Interviewer: What is the target?

Designer: The ribonuclease E inhibitor RraB from an unclassified Nocardioides, or possibly one domain of it. The site spans strands, an adjoining loop and a helical stretch.

Interviewer: The target sequence is: MPIERPRPPQRPFDTGHAGDDEQLTQMSEQRHLVTPRRWTHFLFFPDEAVAHAVGAERGVEWQIDVLATPDSSGWTLQLTRDAVQVSALAVKQARADFTVLAQSRGGEYDGWRAWL

The starting nanobody, numbered sequentially along its chain, is: EVQLLESGGGLVQAGDSLRLSCAASGRTSSINAMGWFRQAPGKEREFVAAIKLSDGKTYYADSVKGRFTISRDNAKNTVYLQMNSLKPEDTAIYYCAAHPPYTRFAVFLPENYDYWGQGTQVTVSS

Modelled complex:
Amino acid sequence: MPIERPRPPQRPFDTGHAGDDEQLTQMSEQRHLVTPRRWTHFLFFPDEAVAHAVGAERGVEWQIDVLATPDSSGWTLQLTRDAVQVSALAVKQARADFTVLAQSRGGEYDGWRAWL
Amino acid sequence: EVQLLESGGGLVQAGDSLRLSCAASGRTSSINAMGWFRQAPGKEREFVAAIKLSDGKTYYADSVKGRFTISRDNAKNTVYLQMNSLKPEDTAIYYCAAHPPYTRFAVFLPENYDYWGQGTQVTVSS
């Protein structure tokens, strides 16, 4: 094979979103990507009724929680699934889908967390 | 690995001011936000204030808005909580916390902070 100068190690993940890549890297280092996890997505809306309406559209697939932010800036819609194998592909697809969903209703996709 | 060291707590009277400090050391390049939480006896730890280190945006719980100010020293990895017009309800152990660079939601929820200080007691007598 061609001989090139050694390249510096690349980041393990390249989803197109630096924050997601960093979170995936930390999970990989902690061995959290090899076992199923509780996976929660966070969507932000200024209007409580909108947060509930968006949540209701996803309530068959996701556990829904709507919480006021402690600073009264708006409402967080949390979408949770248990026993998920979190992967870079799944994260990338979820960000794309939830960004469109949130923005179509005047909100923002605010990212995700995974834990036991 | 990050270590957080709080200082500045104490006993004061209602209406007084205190300034808390939190110095971060270690792998501080991994920190995207720093904040303060408090825990009164028999209660859950609650959000007080946070600052995102990348853009300086600040967040405050309604209970402290207008009375408390979070700030950072750009030359040091130190954040401050200026607490004015203190009330007996502000009595708690105050904890400094640091959050990896993920999302804004992490600034509100204590379970989403990876690094914690030991806490400093603030007692406000009437």

How do they meet?

Designer: The binder's CDR3 loop lies across the strands around target Asp110, while framework residues Phe47 and Asp62 meet the target loop at Pro70. All structures and binding outcomes here are computer predictions, not measurements. Each step edits the binder and is compared with the incumbent, the best design so far.

Interviewer: The first step is Arg104 to Thr with Phe105 to Ile. What happens to affinity?

Designer: Both old residues touch target Asp110, and the arginine also packs on Phe44 and forms a salt bridge with Glu108. Predicted affinity holds steady, so the starting design stays. Thr104 hydrogen-bonds to the Asp110 backbone and Ile105 packs against that residue, perhaps offsetting the lost bridge.

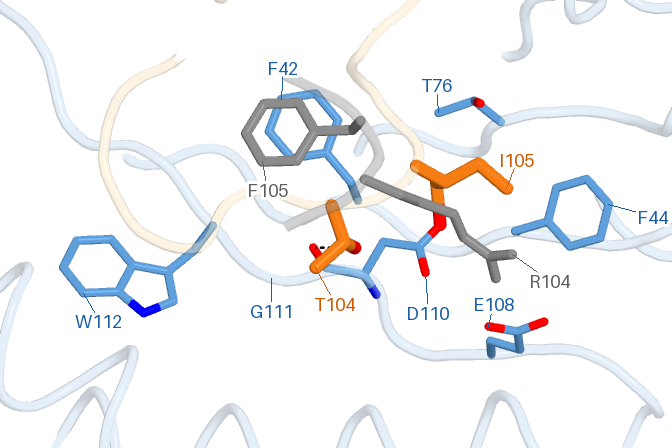
Arg104 to Thr and Phe105 to Ile near target Phe44, Glu108 and Asp110, with old side chains gray, new ones orange and target residues blue. In every panel, a dashed line is a polar contact in that particular model; the description keeps to bonds found in a majority of the models.

Interviewer: Will Thr103 to Asn, Arg104 to Asn and Phe105 to His let the binder engage more strongly?

Designer: The old trio surrounds target Asp110, also reaching Gly111, Phe44 and Glu108. Yes, more strongly in the prediction, and this becomes the incumbent. The asparagines only graze the target, while His105 packs on Phe44 and Glu108 and hydrogen-bonds to Asp110. A polar ring plausibly suits this partly acidic patch, though the three edits share the credit.

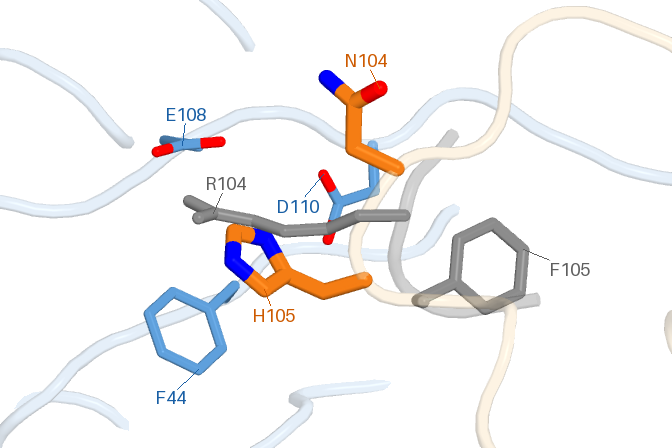
Phe105 to His and Arg104 to Asn near target Phe44, Glu108 and Asp110, with the old binder overlaid on the new pose.

Interviewer: Is Phe108 to Leu with Asn112 to Ser an improvement?

Designer: Phe108 lies on target Thr69, Pro70 and Asp71; Asn112 touches Phe42 and makes a backbone hydrogen bond with Arg113. No, a predicted regression, so both edits are dropped. Leucine keeps the loop contacts, but serine hardly reaches either partner. Either smaller side chain may fit less snugly.

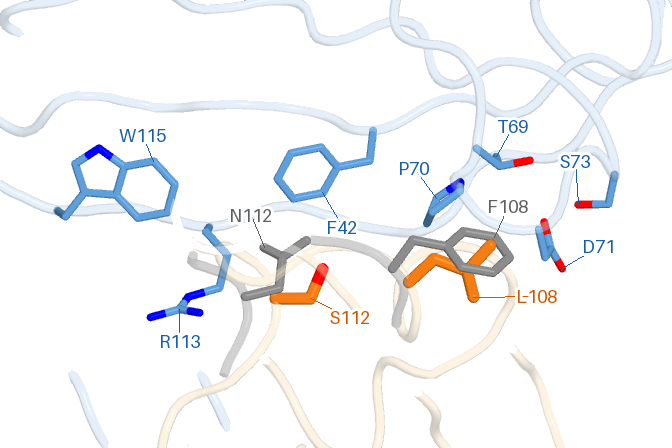
Phe108 to Leu and Asn112 to Ser near target Phe42, Pro70 and Arg113.

Interviewer: Should I expect Tyr59 to Met with Glu111 to Asp to boost binding?

Designer: Tyr59, in CDR2, brushes target Asp71, and Glu111 skims Gln78, Arg113 and Trp115. Yes, a boost is predicted, and both are kept. Met59 packs on target Pro70 and Asp71, while Asp111 remains peripheral. Binder Ala106 also gains target Phe42. Flexible methionine may settle better against the loop, but its effect isn't isolated.

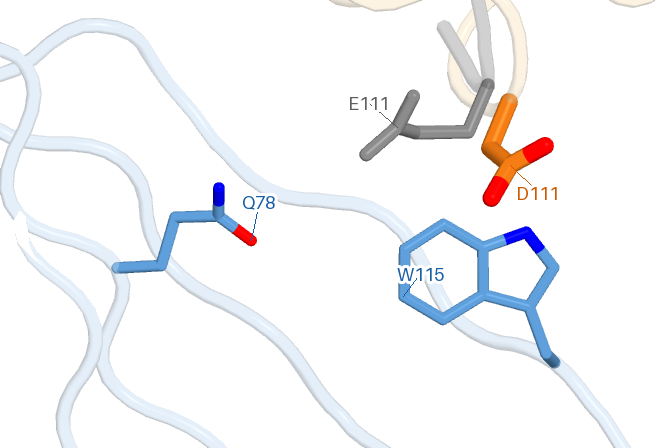
Glu111 to Asp near target Gln78 and Trp115.

Interviewer: Summarise the consequence of Ala106 to Thr with Phe108 to Leu.

Designer: Ala106 rests on target Phe42, and Phe108 on Thr69, Pro70 and Thr76. Predicted binding is greatly reduced, and the incumbent stands. Threonine still meets Phe42, but leucine trades Thr76 for Asp71. A branched side chain may crowd position 106, or leucine may cover the loop less well than a ring.

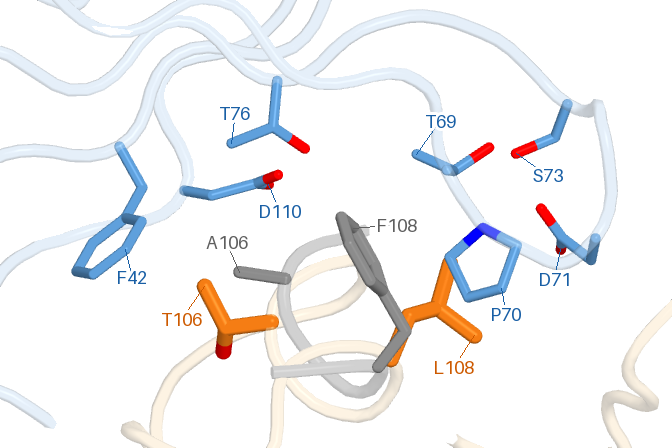
Ala106 to Thr and Phe108 to Leu near target Phe42, Pro70 and Thr76.

Interviewer: What happens to affinity with Asn112 to Tyr and Asp114 to Glu?

Designer: Both old residues hold target Arg113, Asn112 through a backbone hydrogen bond and Asp114 through a salt bridge. Predicted affinity falls sharply, so neither edit stays. Glu114 keeps the bridge, but Tyr112 packs on Phe42 without the hydrogen bond. Binder Asp62 also loses the target loop, suggesting that the added bulk disturbs distant contacts.

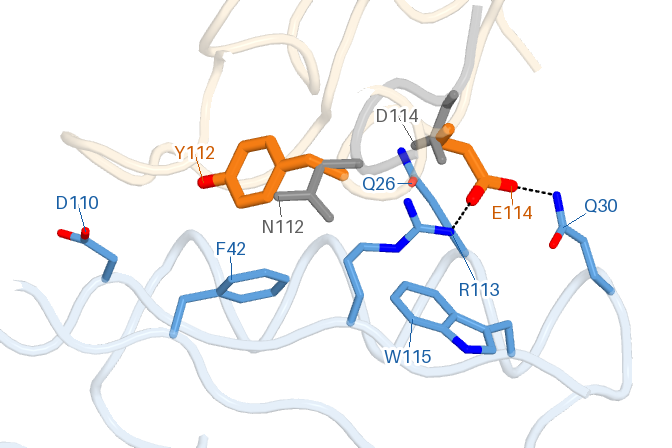
Asn112 to Tyr and Asp114 to Glu near target Phe42 and Arg113.

Interviewer: Will His105 to Tyr, alone, make the binder engage more strongly?

Designer: His105 packs among target Phe44, Glu108 and Asp110, hydrogen-bonding to the last. No, less strongly by prediction, and histidine stays. The pose shifts, and tyrosine only packs on Asp110. The larger ring probably cannot reproduce histidine's hydrogen-bond geometry.

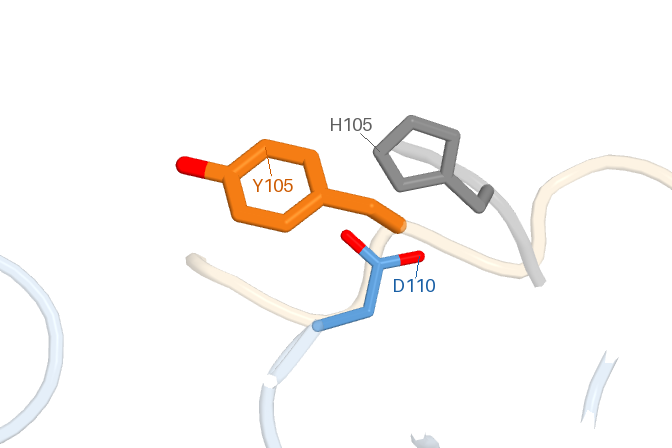
His105 to Tyr beside target Asp110, with the old binder overlaid on the new pose.

Interviewer: Do Tyr102 to Trp, Leu109 to Phe and Tyr113 to His together represent an improvement?

Designer: Tyr102 touches target Gly19, Leu109 sits on Phe42, and binder Tyr113 has no lasting contact. No, a large predicted regression, and all are discarded. Trp102 adds target His17 and His113 stays clear, while Phe109 leaves Phe42 for Leu67 and Thr76. Binder Ala106 loses Phe42 too, so the bulkier residues may unseat CDR3.

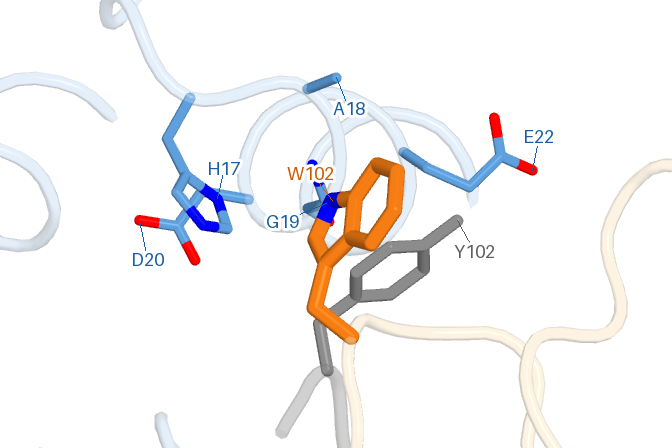
Tyr102 to Trp near target His17, Gly19 and Glu22.

Interviewer: Should I expect a boost from Phe108 to Leu with Asp114 to Leu?

Designer: Phe108 covers target Thr69, Pro70 and Thr76, and Asp114 pairs with Arg113. No, expect a steep decline, leaving the incumbent in place. Leu108 touches only Pro70 and Asp71, and uncharged Leu114 loses the bridge. The pose shifts and framework contacts with Pro70 disappear, probably because two anchors change at once.

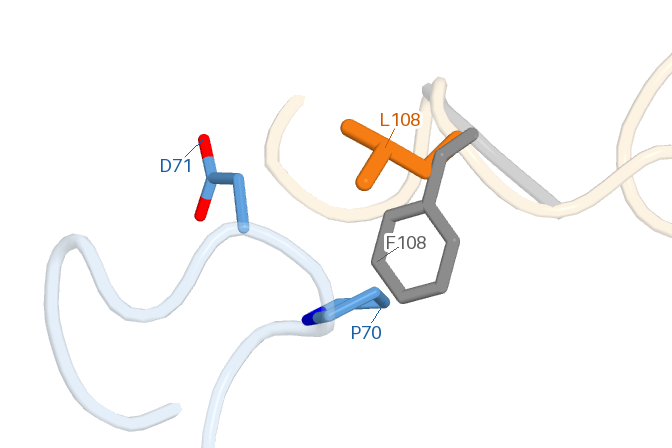
Phe108 to Leu near target Pro70 and Asp71, with the old binder overlaid on the new pose.

Interviewer: Summarise the consequence of Pro101 to Arg.

Designer: Pro101 packs against target Arg113. Predicted binding is enhanced, giving a new incumbent. Arg101 keeps that contact and reaches target Gln23. Yet it brings two positive charges together, and binder Asp114 loses its bridge, so the contacts don't readily explain the gain. Removing proline may let the loop relax.

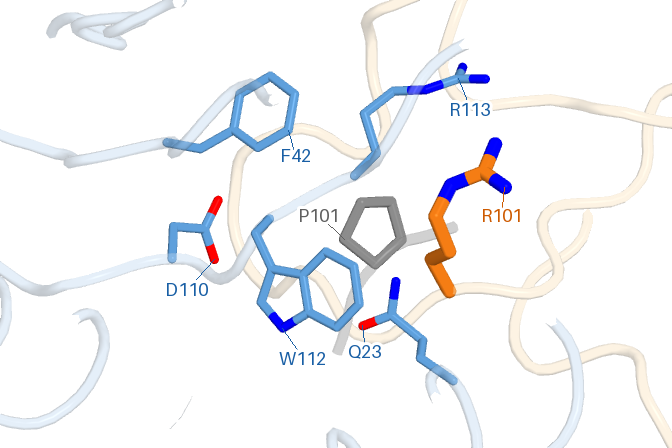
Pro101 to Arg near target Gln23 and Arg113.

Interviewer: What happens to affinity with Tyr102 to Phe and Leu109 to Phe?

Designer: Tyr102 now packs on target Gly19 and hydrogen-bonds to Glu22; Leu109 rests on Phe42. Predicted affinity falls steeply, and the incumbent remains. Phe102, lacking the hydroxyl, loses its hold on the helix. Phe109 reaches target Phe42, Leu67 and Thr76, but binder Ala106 again loses Phe42. Either the missing hydroxyl or crowding could be responsible.

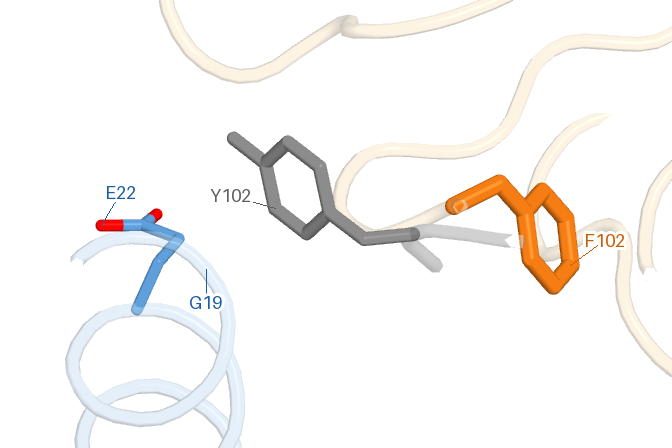
Tyr102 to Phe near target Gly19 and Glu22.

Interviewer: Will Leu109 to Thr let the binder engage more strongly?

Designer: Leucine's partner is still target Phe42. No, far less strongly in the model, so leucine stays. Threonine makes no stable contact, and is probably too short and polar to cover that aromatic ring.

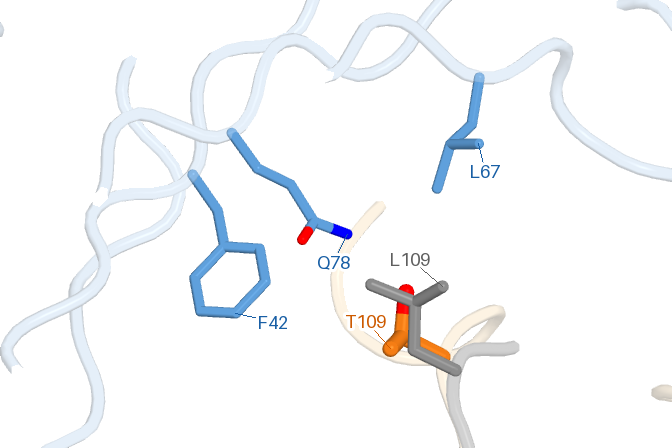
Leu109 to Thr near target Phe42, Leu67 and Gln78.

Interviewer: Is His105 to Ile an improvement?

Designer: Here histidine packs on target Phe44 and hydrogen-bonds to Glu108 and, through backbone, Asp110. No, a major predicted regression, and it is dropped. Isoleucine lies against Phe42 and Gly111 instead, with neither bond. It seemed tolerable when replacing phenylalanine in the first step, but there it had no side-chain hydrogen bond to replace.

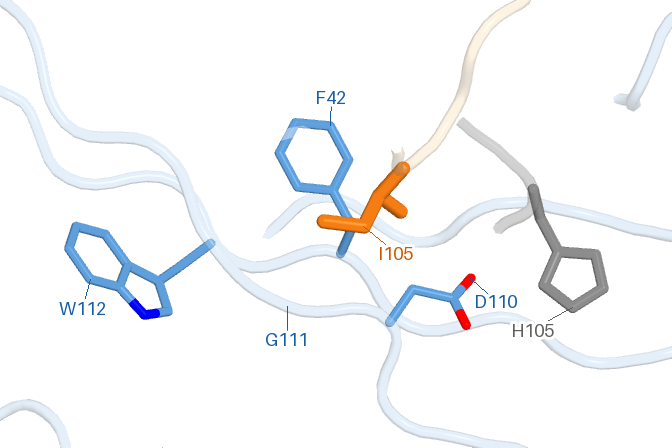
His105 to Ile near target Phe42, Asp110 and Gly111, with the old binder overlaid on the new pose.

Interviewer: Should I expect His105 to Gly with Asn112 to Leu to boost binding?

Designer: His105 has those same partners, while Asn112 now only grazes target Phe42 and Arg113. No, expect a large decline; the incumbent holds. Leu112 packs on both, but Gly105 retains just a backbone bond to Asp110. Losing the ring likely matters, although leucine may contribute.

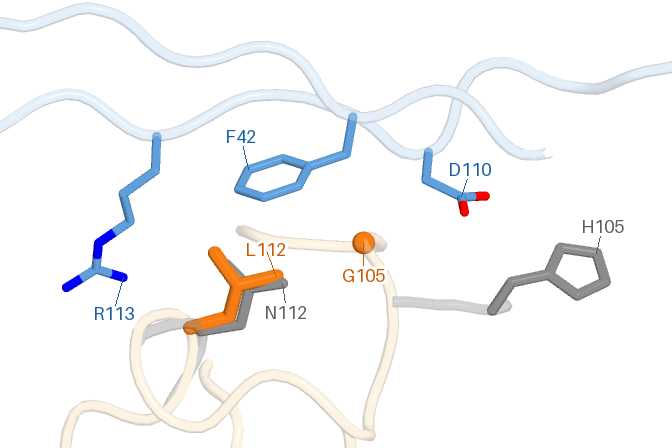
His105 to Gly and Asn112 to Leu near target Phe42, Asp110 and Arg113, with the old binder overlaid on the new pose.

Interviewer: Summarise the consequence of Arg101 to Gly with Asn103 to Gln.

Designer: Arg101 touches target Gln23 and Arg113, and Asn103 hydrogen-bonds to the Asp110 backbone. Predicted binding is enhanced, and both are kept. Gly101 makes little contact, while the longer Gln103 packs on target Phe42 and bonds to the backbones of Asp110 and Trp112. Extra reach and relief of charge repulsion could both help.

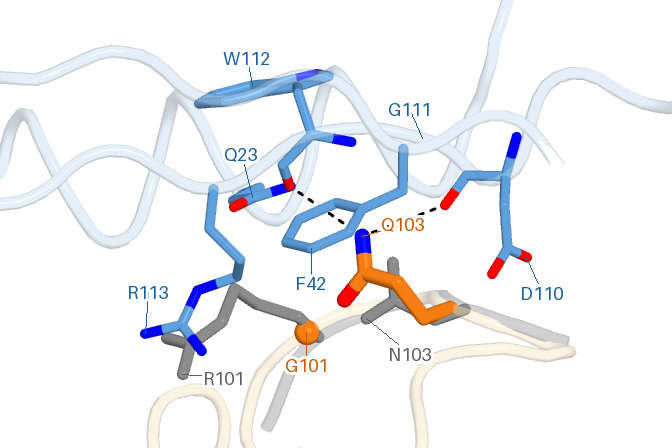
Arg101 to Gly and Asn103 to Gln near target Phe42, Asp110, Trp112 and Arg113.

Interviewer: Which design is best overall?

Designer: That last one, predicted to bind far better than the start, with a confidently modelled interface. It carries Met59, Gly101, Gln103, Asn104, His105 and Asp111, and reads: EVQLLESGGGLVQAGDSLRLSCAASGRTSSINAMGWFRQAPGKEREFVAAIKLSDGKTMYADSVKGRFTISRDNAKNTVYLQMNSLKPEDTAIYYCAAHPGYQNHAVFLPDNYDYWGQGTQVTVSS

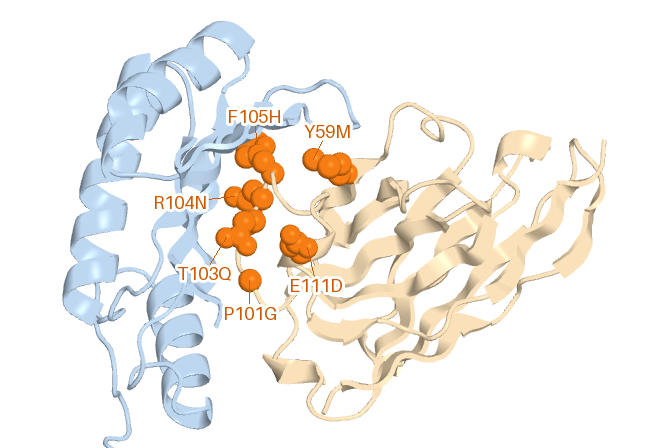
The final complex, with the target pale blue, the binder pale orange and side chains differing from the start as orange spheres.

Interviewer: What does this target want from a binder?

Designer: The predictions favor hydrogen bonds around target Asp110, supplied by binder positions 103 to 106, with glutamine at 103 and a compact polar ring, histidine, at 105 reaching Glu108. Over target Phe42 they favor small Ala106 and medium, hydrophobic Leu109. Phe108 and Met59 cover the Pro70 loop alongside the framework, Tyr102 meets the helix, and Asn112 and Asp114 hold target Arg113. Position 101 appears to need neither proline nor a large side chain.

The clearest things to avoid are tyrosine or isoleucine in place of His105, and threonine at 109. Leucine at 108, phenylalanine at 109 and replacements for Tyr102 or Asn112 also fare poorly in the predictions, but only ever alongside other edits, so those warnings are less certain.